The starting design is an antibody Fv that sits against a patch of helices and loops on bacterial 6-carboxy-5,6,7,8-tetrahydropterin synthase. Every structure and binding outcome here is computed, and none is measured.

Target sequence: MPWIVRVKRKFNAAHFLTDYHGKPEPLHGHTWTVEVFIKAEELDKGGMGVDFVEIDNFLKDILPDYTLLNDVFDFSPSAENVAKGLYKKVKEKYPNLVKVVVWETETCGAEYYE

Starting design: VH: QVQLQESGPGLVKPSETLSLTCTVSGFSVSRWTWHWVRQAPGKGLEWLGVIYSGGTTRYNTPFTSRLTISVDTSKNQFSLKLSSVTAADTAVYYCARVDFTAFAHWGQGTLVTVSS VL: EIVLTQSPDFQSVTPKEKVTITCRASQSVGKDLHWYQQKPDQSPKLLIKHASELASGIPSRFSGSGSGTDFTLTINSLEAEDAATYYCQQKTKSPATFGQGTKLEIK

Here is the predicted structure of the unmutated complex.
């Protein structure tokens, strides 16, 4: 019976969409929320499938806090594209990654899975 | 695999405009962010500027009045123009692509000499 | 802007030695500090990304460590082909900046 371990972490970053209704939008910032979902097929002796403290520490290391997302990624940093970019980065370390969810605001977000 | 290749004149006279083109293979130039970096002979690397997808640019402070970076989507190219050049602008010029803040892809570089 | 200062500027080294190069940032860059190798008449080649991750195809004798402001590139057993100039780089904050370089020569 598989498990999914999830970890959620916030970060603060500015961005602009490079084409919004025909022109670049003005620069603005958000508190972004990222959720990662990692499949575990087995549990260890302590009953853990994947160490979520380790996952959270990894996210702390890679999430681009206090940055301009246009400088971190080489694409227009919509929530959709940020989810895809973070998915690919997280997938390098966690091959059992199921999906990444990115919230641009408390209510608006996107998710990427493969 | 992305490939980047710089092209342009190897010799430019002082006070004139240095003009270079980077031809991109394997990726669409319009969807990604592209950089120019230079290296004076025997010296270190200097970041010049960036063009984001959509055409917005950002230039390193010393170059803001002289540098223009642009994209030609029909040729899958991006370009650099540096006006009012002096001997100090003699350098190897590289086009480059970033992968999560690291410059993972570089062109072969092209030497531009500014001389009378 | 963030200034990256490397040490030493130059080092003459013997094959098989352990070599250490440092990079100090004027402000914290977290782990977004990258290392490049450049041989004469060649483009820079990414060696280490994000302080400690080997880039694809890079031999395991190269390693990186550090976070914040102090970073180290280590070559654990130097080989002749490692004679090159090494640069650190950050892009956490615009403008992107490079260290001044460290030249390693064999002998």
């Amino acid at each position: 019976m598989p498990w999914i371990v999830r970890v959620k972490r916030k970060f603060n970053a500015a961005h602009f969409l490079t084409d919004y209704h025909g022109k670049p939008e003005p620069l603005h910032g958000h508190t972004w929320t990222v959720e990662v979902f990692i499949k575990a097929e087995e549990l260890d002796k302590g009953g853990m499938g994947v160490d979520f403290v380790e996952i959270d520490n990894f996210l702390k290391d890679i999430l681009p806090d206090y940055t301009l997302l246009n400088d971190v990624f080489d694409f227009s940093p919509s929530a959709e594209n940020v989810a895809k970019g973070l998915y690919k980065k997280v997938k390098e370390k966690y091959p059992n990654l199921v999906k990444v969810v990115v919230w641009e605001t408390e209510t608006c977000g996107a998710e990427y899975y493969e | 695999q992305v490939q980047l290749q710089e092209s342009g004149p190897g010799l430019v006279k002082p006070s004139e405009t240095l003009s270079l083109t980077c031809t991109v293979s394997g990726f669409s130039v319009s969807r990604w962010t592209w950089h120019w970096v230079r290296q004076a002979p025997g010296k270190g690397l200097e970041w010049l500027g960036v063009i984001y997808s959509g055409g917005t640019t950002r230039y390193n402070t010393p170059f803001t009045s002289r540098l223009t970076i642009s994209v030609d989507t029909s040729k899958n190219q991006f370009s650099l123009k540096l006006s009012s050049v002096t001997a100090a602008d003699t350098a190897v010029y590289y086009c480059a692509r970033v992968d999560f803040t690291a410059f993972a892809h570089w062109g072969q570089g092209t030497l531009v000499t500014v001389s009378s | 802007e963030i200034v990256l200062t490397q040490s030493p500027d130059f080092q003459s080294v013997t094959p098989k030695e352990k070599v250490t190069i440092t990079c100090r940032a004027s402000q914290s860059v977290g782990k977004d500090l990258h290392w490049y190798q450049q041989k004469p008449d060649q483009s820079p080649k990414l060696l280490i990304k994000h302080a400690s991750e080997l880039a694809s195809g890079i031999p395991s004798r190269f390693s990186g460590s550090g976070s914040g402001t102090d970073f180290t590139l280590t070559i654990n057993s130097l080989e002749a082909e490692d004679a090159a100039t090494y640069y650190c780089q950050q892009k956490t904050k615009s403008p992107a900046t490079f260290g001044q370089g460290t030249k390693l020569e064999i002998k």

Binder residues always carry a VH or VL label, and unlabelled residues belong to the target. Numbering runs sequentially along each chain and follows no antibody scheme.

VH covers the target's stretch from N70 to F75, forming salt bridges with D71 and D74, and its CDR-H2 also reaches F16 and T18. VL sits alongside, meeting D61, D71 and K89. Each trial makes one or two replacements in the parent, meaning the best design so far.

## Trial 1: VH T56I and VH V98T

Would VH T56I with VH V98T tighten or loosen the grip on the target?

Prediction: Loosen it. In the parent, VH T56 of CDR-H2 rests against target F16, while VH V98 of CDR-H3 only grazes V72 and D74. One replacement removes a hydroxyl and adds bulk, and the other puts a hydroxyl in place of a methyl. The variant has no reliable modelled pose, so contacts cannot say which is responsible. The parent stays.

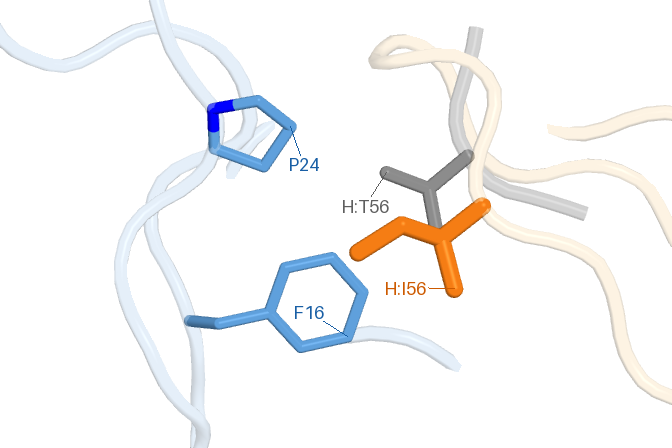
VH T56I near target F16 and P24, with the old side chain in gray, the new one in orange and target residues in blue. These views use one predicted model apiece and draw its polar contacts as dashes; some don't hold up in repeat predictions, and the text doesn't count them.

## Trial 2: VH T33Y and VL K31N

Is this binder improved by VH T33Y and VL K31N?

Prediction: It appears not; binding worsens. VH T33 in CDR-H1 lies against target D74 and hydrogen-bonds to its backbone, and VL K31 in CDR-L1 forms a salt bridge with D61. Tyrosine may crowd the first site, and asparagine cannot supply the charge at the second. Neither idea can be checked, since the variant's placement is uncertain, and the pair is dropped.

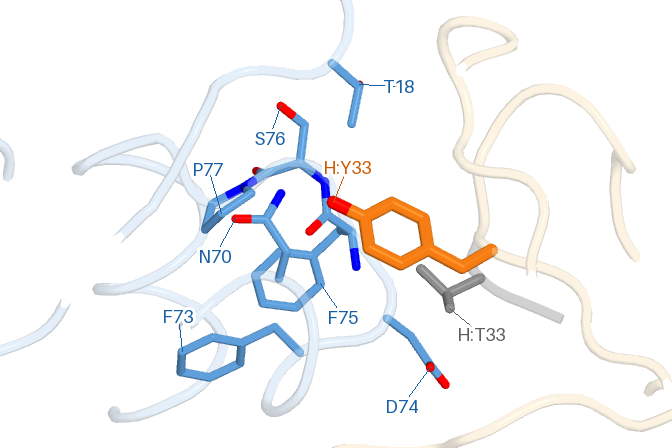
VH T33Y among target T18, N70 and the stretch from F73 to P77.

## Trial 3: VH R31Y

What's VH R31Y likely to do to binding?

Prediction: Likely diminish it. VH R31 sits in CDR-H1 at the edge of the interface, just brushing target D74 and F75. Such light contact does not explain the decline, and the variant yields no trustworthy pose. A rigid ring may suit this spot less well than a flexible chain. Arginine stays in the parent.

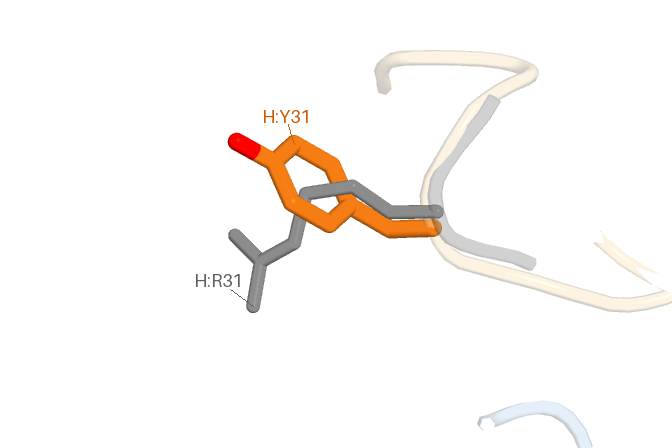
VH R31Y laid onto the parent's pose, with no target residue close enough to draw.

## Trial 4: VL D32F

Suppose VL D32F were introduced into the binder. What would happen to its binding?

Prediction: It would likely improve. VL D32 in CDR-L1 has no lasting contact with the target, whereas phenylalanine settles against I62 and P64. These nonpolar side chains plausibly favor an aromatic ring over a carboxylate, which is costly to pull out of water. Elsewhere, VH F100 gains a backbone-to-backbone hydrogen bond with target V72. This variant becomes the parent.

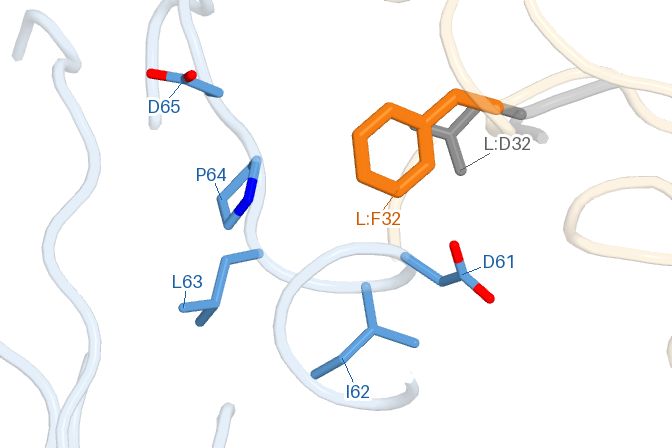
VL D32F beside target D61, I62, L63, P64 and D65.

## Trial 5: VH G54F and VL E53D

Do VH G54F and VL E53D compromise recognition of the target?

Prediction: Yes, recognition is severely compromised. VH G54 in CDR-H2 lies just within reach of target T18, and VL E53 in CDR-L2 pairs with K89 while sitting near the like-charged E92. A large ring could disturb a loop built around glycine, and the shorter aspartate could strain the salt bridge. With no dependable pose, both remain guesses. Neither replacement is kept.

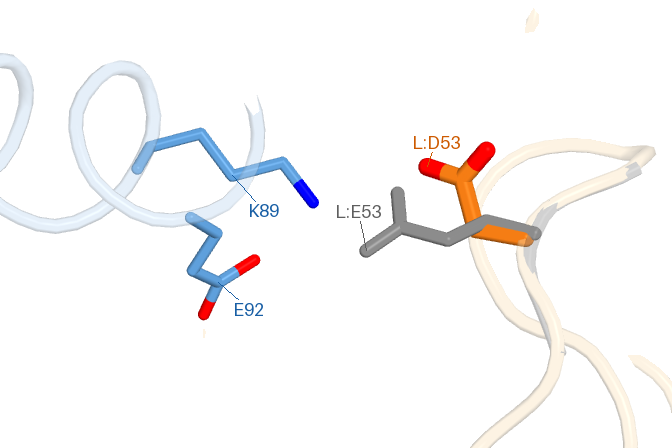
VL E53D laid onto the parent's pose, near target K89 and E92.

## Trial 6: VH T33K and VL T92Y

Does combining VH T33K with VL T92Y damage binding to the target?

Prediction: It doesn't; binding is about the same. VH K33 still touches target D74, but its hydrogen bonds move to the backbone of N70 and F73. In CDR-L3, VL T92 only skims Y66 and T67, while VL Y92 leans on T67 and hydrogen-bonds to the D65 backbone.

VH H35 and VH V98 also gain contact with D74, but VH Y52 loses its hold on F16, N70 and D71. The gains and losses seem to cancel, and the parent is unchanged.

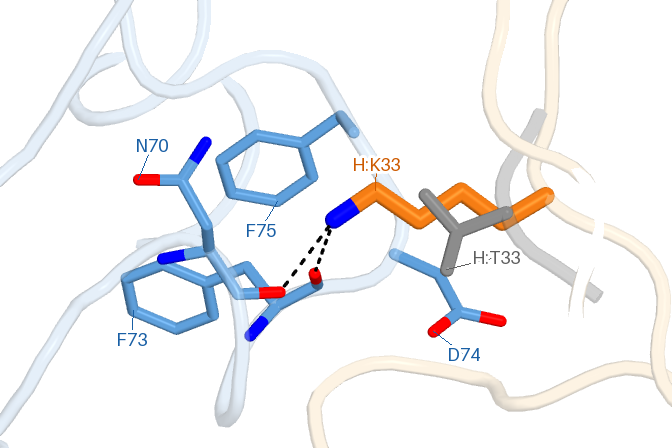
VH T33K with target N70, F73, D74 and F75.

## Trial 7: VL K31N and VL H50N

Would VL K31N plus VL H50N tighten or loosen the hold on the target?

Prediction: Loosen it. In this parent, VL K31 simply rests against target D61, and asparagine does likewise. VL H50 in CDR-L2 lies against K89 and hydrogen-bonds to it, whereas VL N50 hardly reaches it. That lost contact is a plausible cause, though the pair also removes a positive charge near D61, and neither replacement is tested alone. Both are set aside.

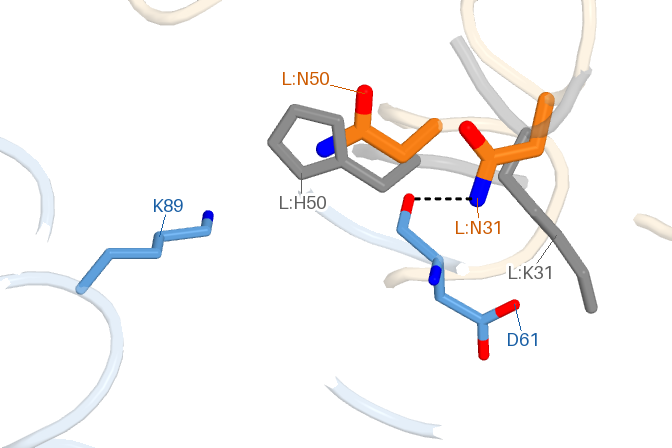
VL K31N and VL H50N with target D61 and K89.

## Trial 8: VH W32N and VH F100I

Do VH W32N and VH F100I make this a better binder?

Prediction: It appears not; binding worsens sharply. VH W32 in CDR-H1 covers target D74 and F75, and VH F100 in CDR-H3 nestles among V72, F73, L86 and K89. Exchanging both aromatic side chains for smaller ones probably removes much of that packing. The variant cannot be placed with confidence, and the blame cannot be divided. The parent stands.

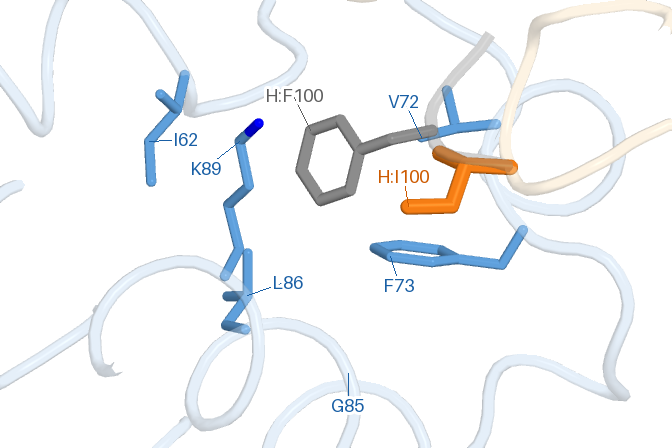
VH F100I among target I62, V72, F73, G85, L86 and K89.

## Trial 9: VH Y52S

What is VH Y52S likely to do to binding?

Prediction: Likely diminish it greatly. VH Y52 in CDR-H2 presses against target F16 and N70 and hydrogen-bonds to D71. Serine keeps a hydroxyl but has neither the ring nor the reach, so it probably does neither job, although no reliable pose confirms this. Tyrosine is retained.

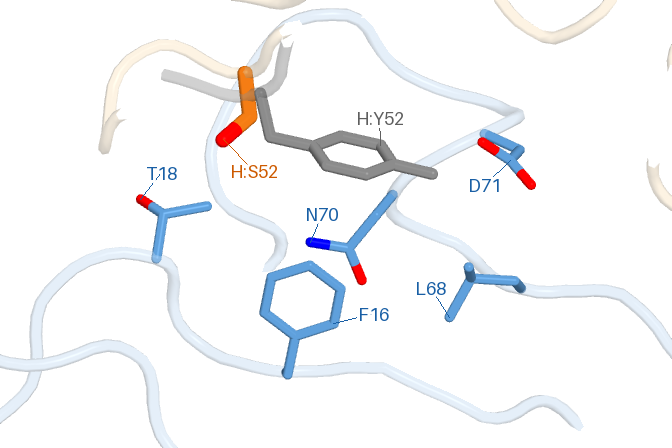
VH Y52S laid onto the parent's pose, with target F16, T18, L68, N70 and D71.

## Trial 10: VH F100M

Suppose the binder carried VH F100M. What would happen to its binding?

Prediction: It would probably weaken. Methionine preserves the backbone hydrogen bond with target V72 and the packing against V72 and F73, but loses the helix residues L86 and K89. Being hydrophobic is apparently not enough here, as the broad ring spans a site that the slender chain only partly covers. The parent keeps phenylalanine.

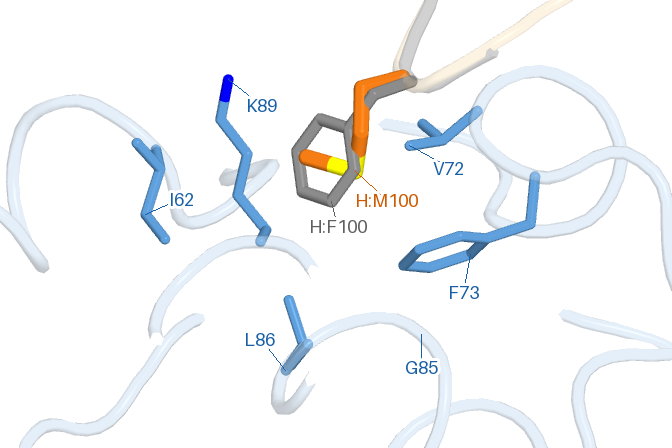
VH F100M with target I62, V72, F73, G85, L86 and K89.

## Trial 11: VH R58D and VH T101M

Does VH R58D together with VH T101M compromise recognition of the target?

Prediction: Yes, recognition suffers badly. VH R58 in CDR-H2 forms a salt bridge with target D71, and VH T101 in CDR-H3 sits against V72, their backbones hydrogen-bonded. Aspartate would set one negative charge near another, and methionine may be too long for the snug fit at V72. No convincing pose emerges to distinguish these possibilities, and the pair is discarded.

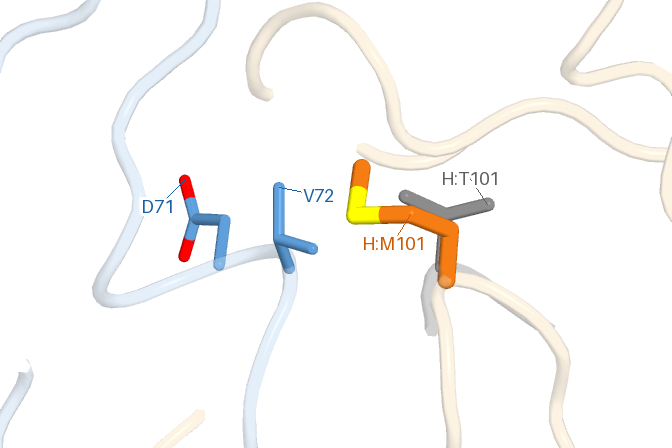
VH T101M laid onto the parent's pose, beside target D71 and V72.

## Trial 12: VH W32Y

Does VH W32Y damage binding to the target?

Prediction: It doesn't; binding improves. Tyrosine keeps tryptophan's contact with target D74 and gives up the one with F75, while VH Y52 gains packing against D71. The smaller ring may let the neighboring loops settle more comfortably, though the contacts explain the gain only in part. VH W32Y joins VL D32F in the parent.

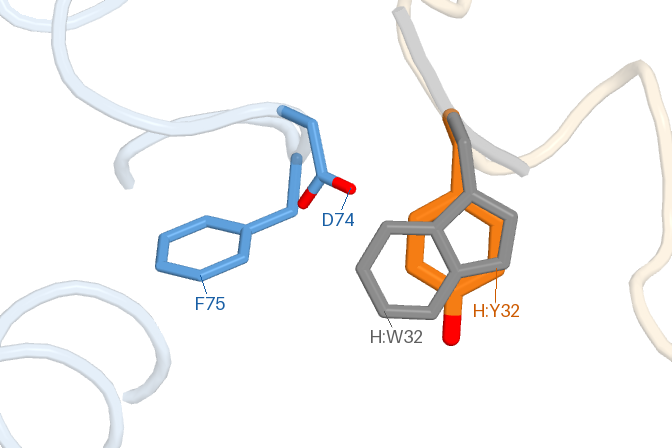
VH W32Y next to target D74 and F75.

## Trial 13: VH S53G

Would VH S53G make the grip on the target tighter or looser?

Prediction: Looser. VH S53 in CDR-H2 hydrogen-bonds to target T18 through its backbone and its side chain, while glycine makes only glancing contact. The losses also spread: VH T33 gives up a hydrogen bond to the D74 backbone, VH Y52 its packing against D71, and the framework residue VL K49 a salt bridge with E92. The serine hydroxyl may help hold the loop in position, and it stays.

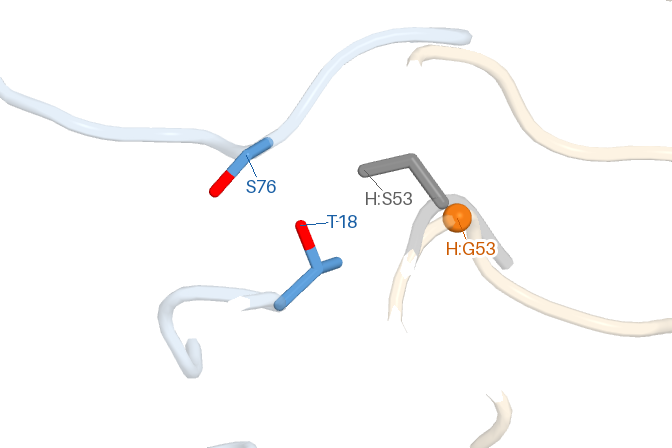
VH S53G near target T18 and S76.

## Trial 14: VH S53P

Is the binder improved by VH S53P?

Prediction: It appears not; binding declines. Proline keeps a backbone hydrogen bond with target T18 and adds packing against T18 and F75. However, the side-chain hydrogen bond disappears, as does the bridge from VL K49 to E92. Glycine and proline both lack serine's hydroxyl, which suggests that it matters more than extra packing. The parent again stays.

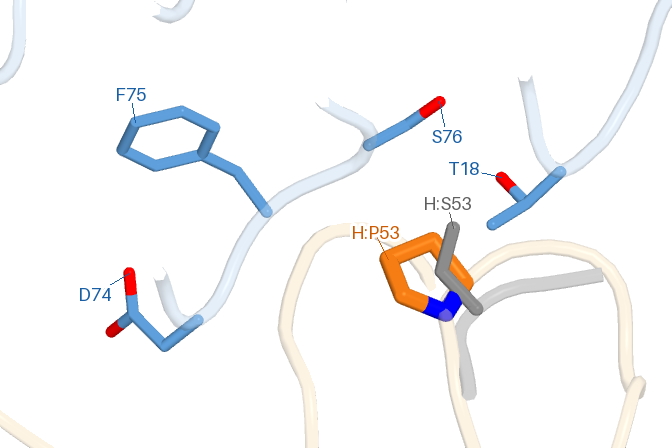
VH S53P with target T18, D74, F75 and S76.

## Trial 15: VH R58S

What effect is VH R58S likely to have on binding?

Prediction: Likely next to none. Serine loses the salt bridge with target D71 and finds no stable contact of its own, and VL K91 loses its hydrogen bond to the D71 backbone. The contacts do not explain why this costs so little, though salt bridges often barely repay the cost of shedding water. Losing this bridge alone therefore seems unlikely to account for trial 11. The replacement is not carried forward.

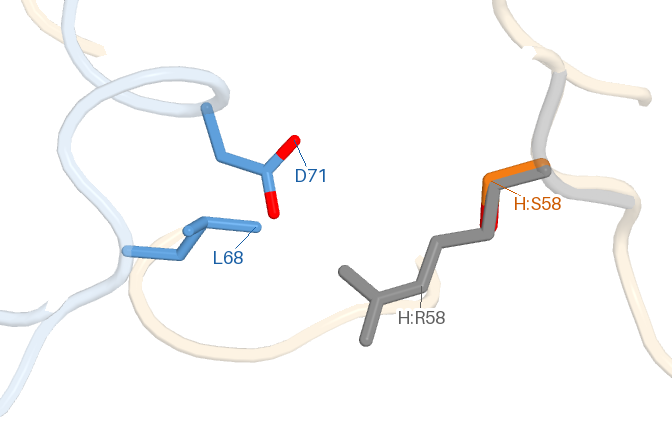
VH R58S near target L68 and D71.

## Trial 16: VH R31M and VL K91Q

Suppose VH R31M and VL K91Q were introduced together. What would happen to binding?

Prediction: It would likely improve. VH M31 brushes target D74 and F75 as lightly as arginine does. In CDR-L3, VL K91 has a salt bridge with D71 and a hydrogen bond to its backbone, which glutamine trades for simple packing. VH V98 also gains contact with D74. A neutral side chain may be easier to bury than lysine, but the contacts offer no clear explanation, and neither replacement can take the credit alone. Both are kept.

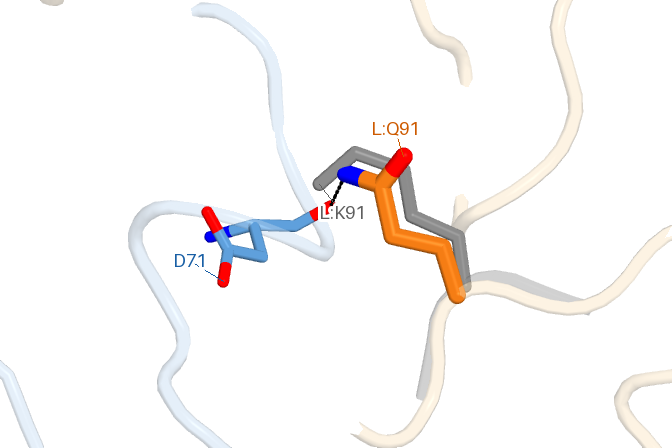
VL K91Q beside target D71.

## The final design

The best design overall carries VH R31M, VH W32Y, VL D32F and VL K91Q. It is predicted to bind far better than the start, with moderate confidence in the modelled interface.

Final design: VH: QVQLQESGPGLVKPSETLSLTCTVSGFSVSMYTWHWVRQAPGKGLEWLGVIYSGGTTRYNTPFTSRLTISVDTSKNQFSLKLSSVTAADTAVYYCARVDFTAFAHWGQGTLVTVSS VL: EIVLTQSPDFQSVTPKEKVTITCRASQSVGKFLHWYQQKPDQSPKLLIKHASELASGIPSRFSGSGSGTDFTLTINSLEAEDAATYYCQQQTKSPATFGQGTKLEIK

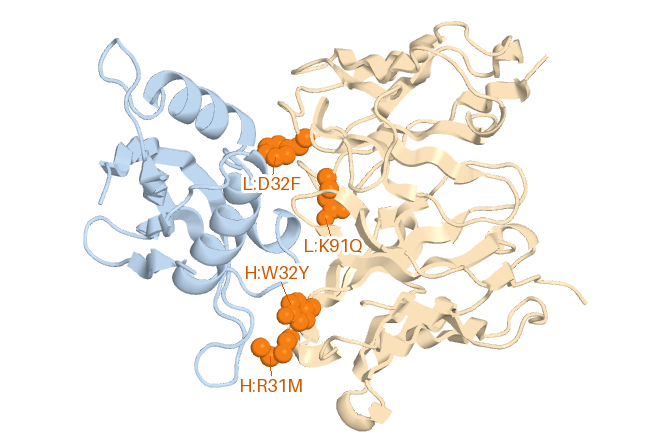
The whole final complex, with the target in pale blue, the binder in pale orange and side chains that differ from the start as orange spheres.

## What this target wants from a binder

The predictions favor aromatic side chains around a hydrogen-bonded core. VH F100 spans target V72, F73, L86 and K89, VH Y52 links F16, N70 and D71, and VL F32 covers the nonpolar run from I62 to P64. Beside D74, VH Y32 is preferred to tryptophan.

Among the polar contacts, the predictions favor a small hydroxyl side chain at VH S53, facing T18. VH T33 and VH T101 bond to the target's backbone, VH R97 pairs with D74, and VL H50 and VL E53 hold K89, although no trial isolates these. Positive charge near D71 looks negotiable: VH R58 can become serine at little predicted cost, and the best design has a neutral VL Q91.

The clearest things to avoid are removing the ring at VH Y52 or VH F100, removing the hydroxyl at VH S53, and putting tyrosine at VH position 31. Paired trials add more tentative warnings against bulk at VH G54 or VH T101, an acid facing D71, and shorter side chains around K89.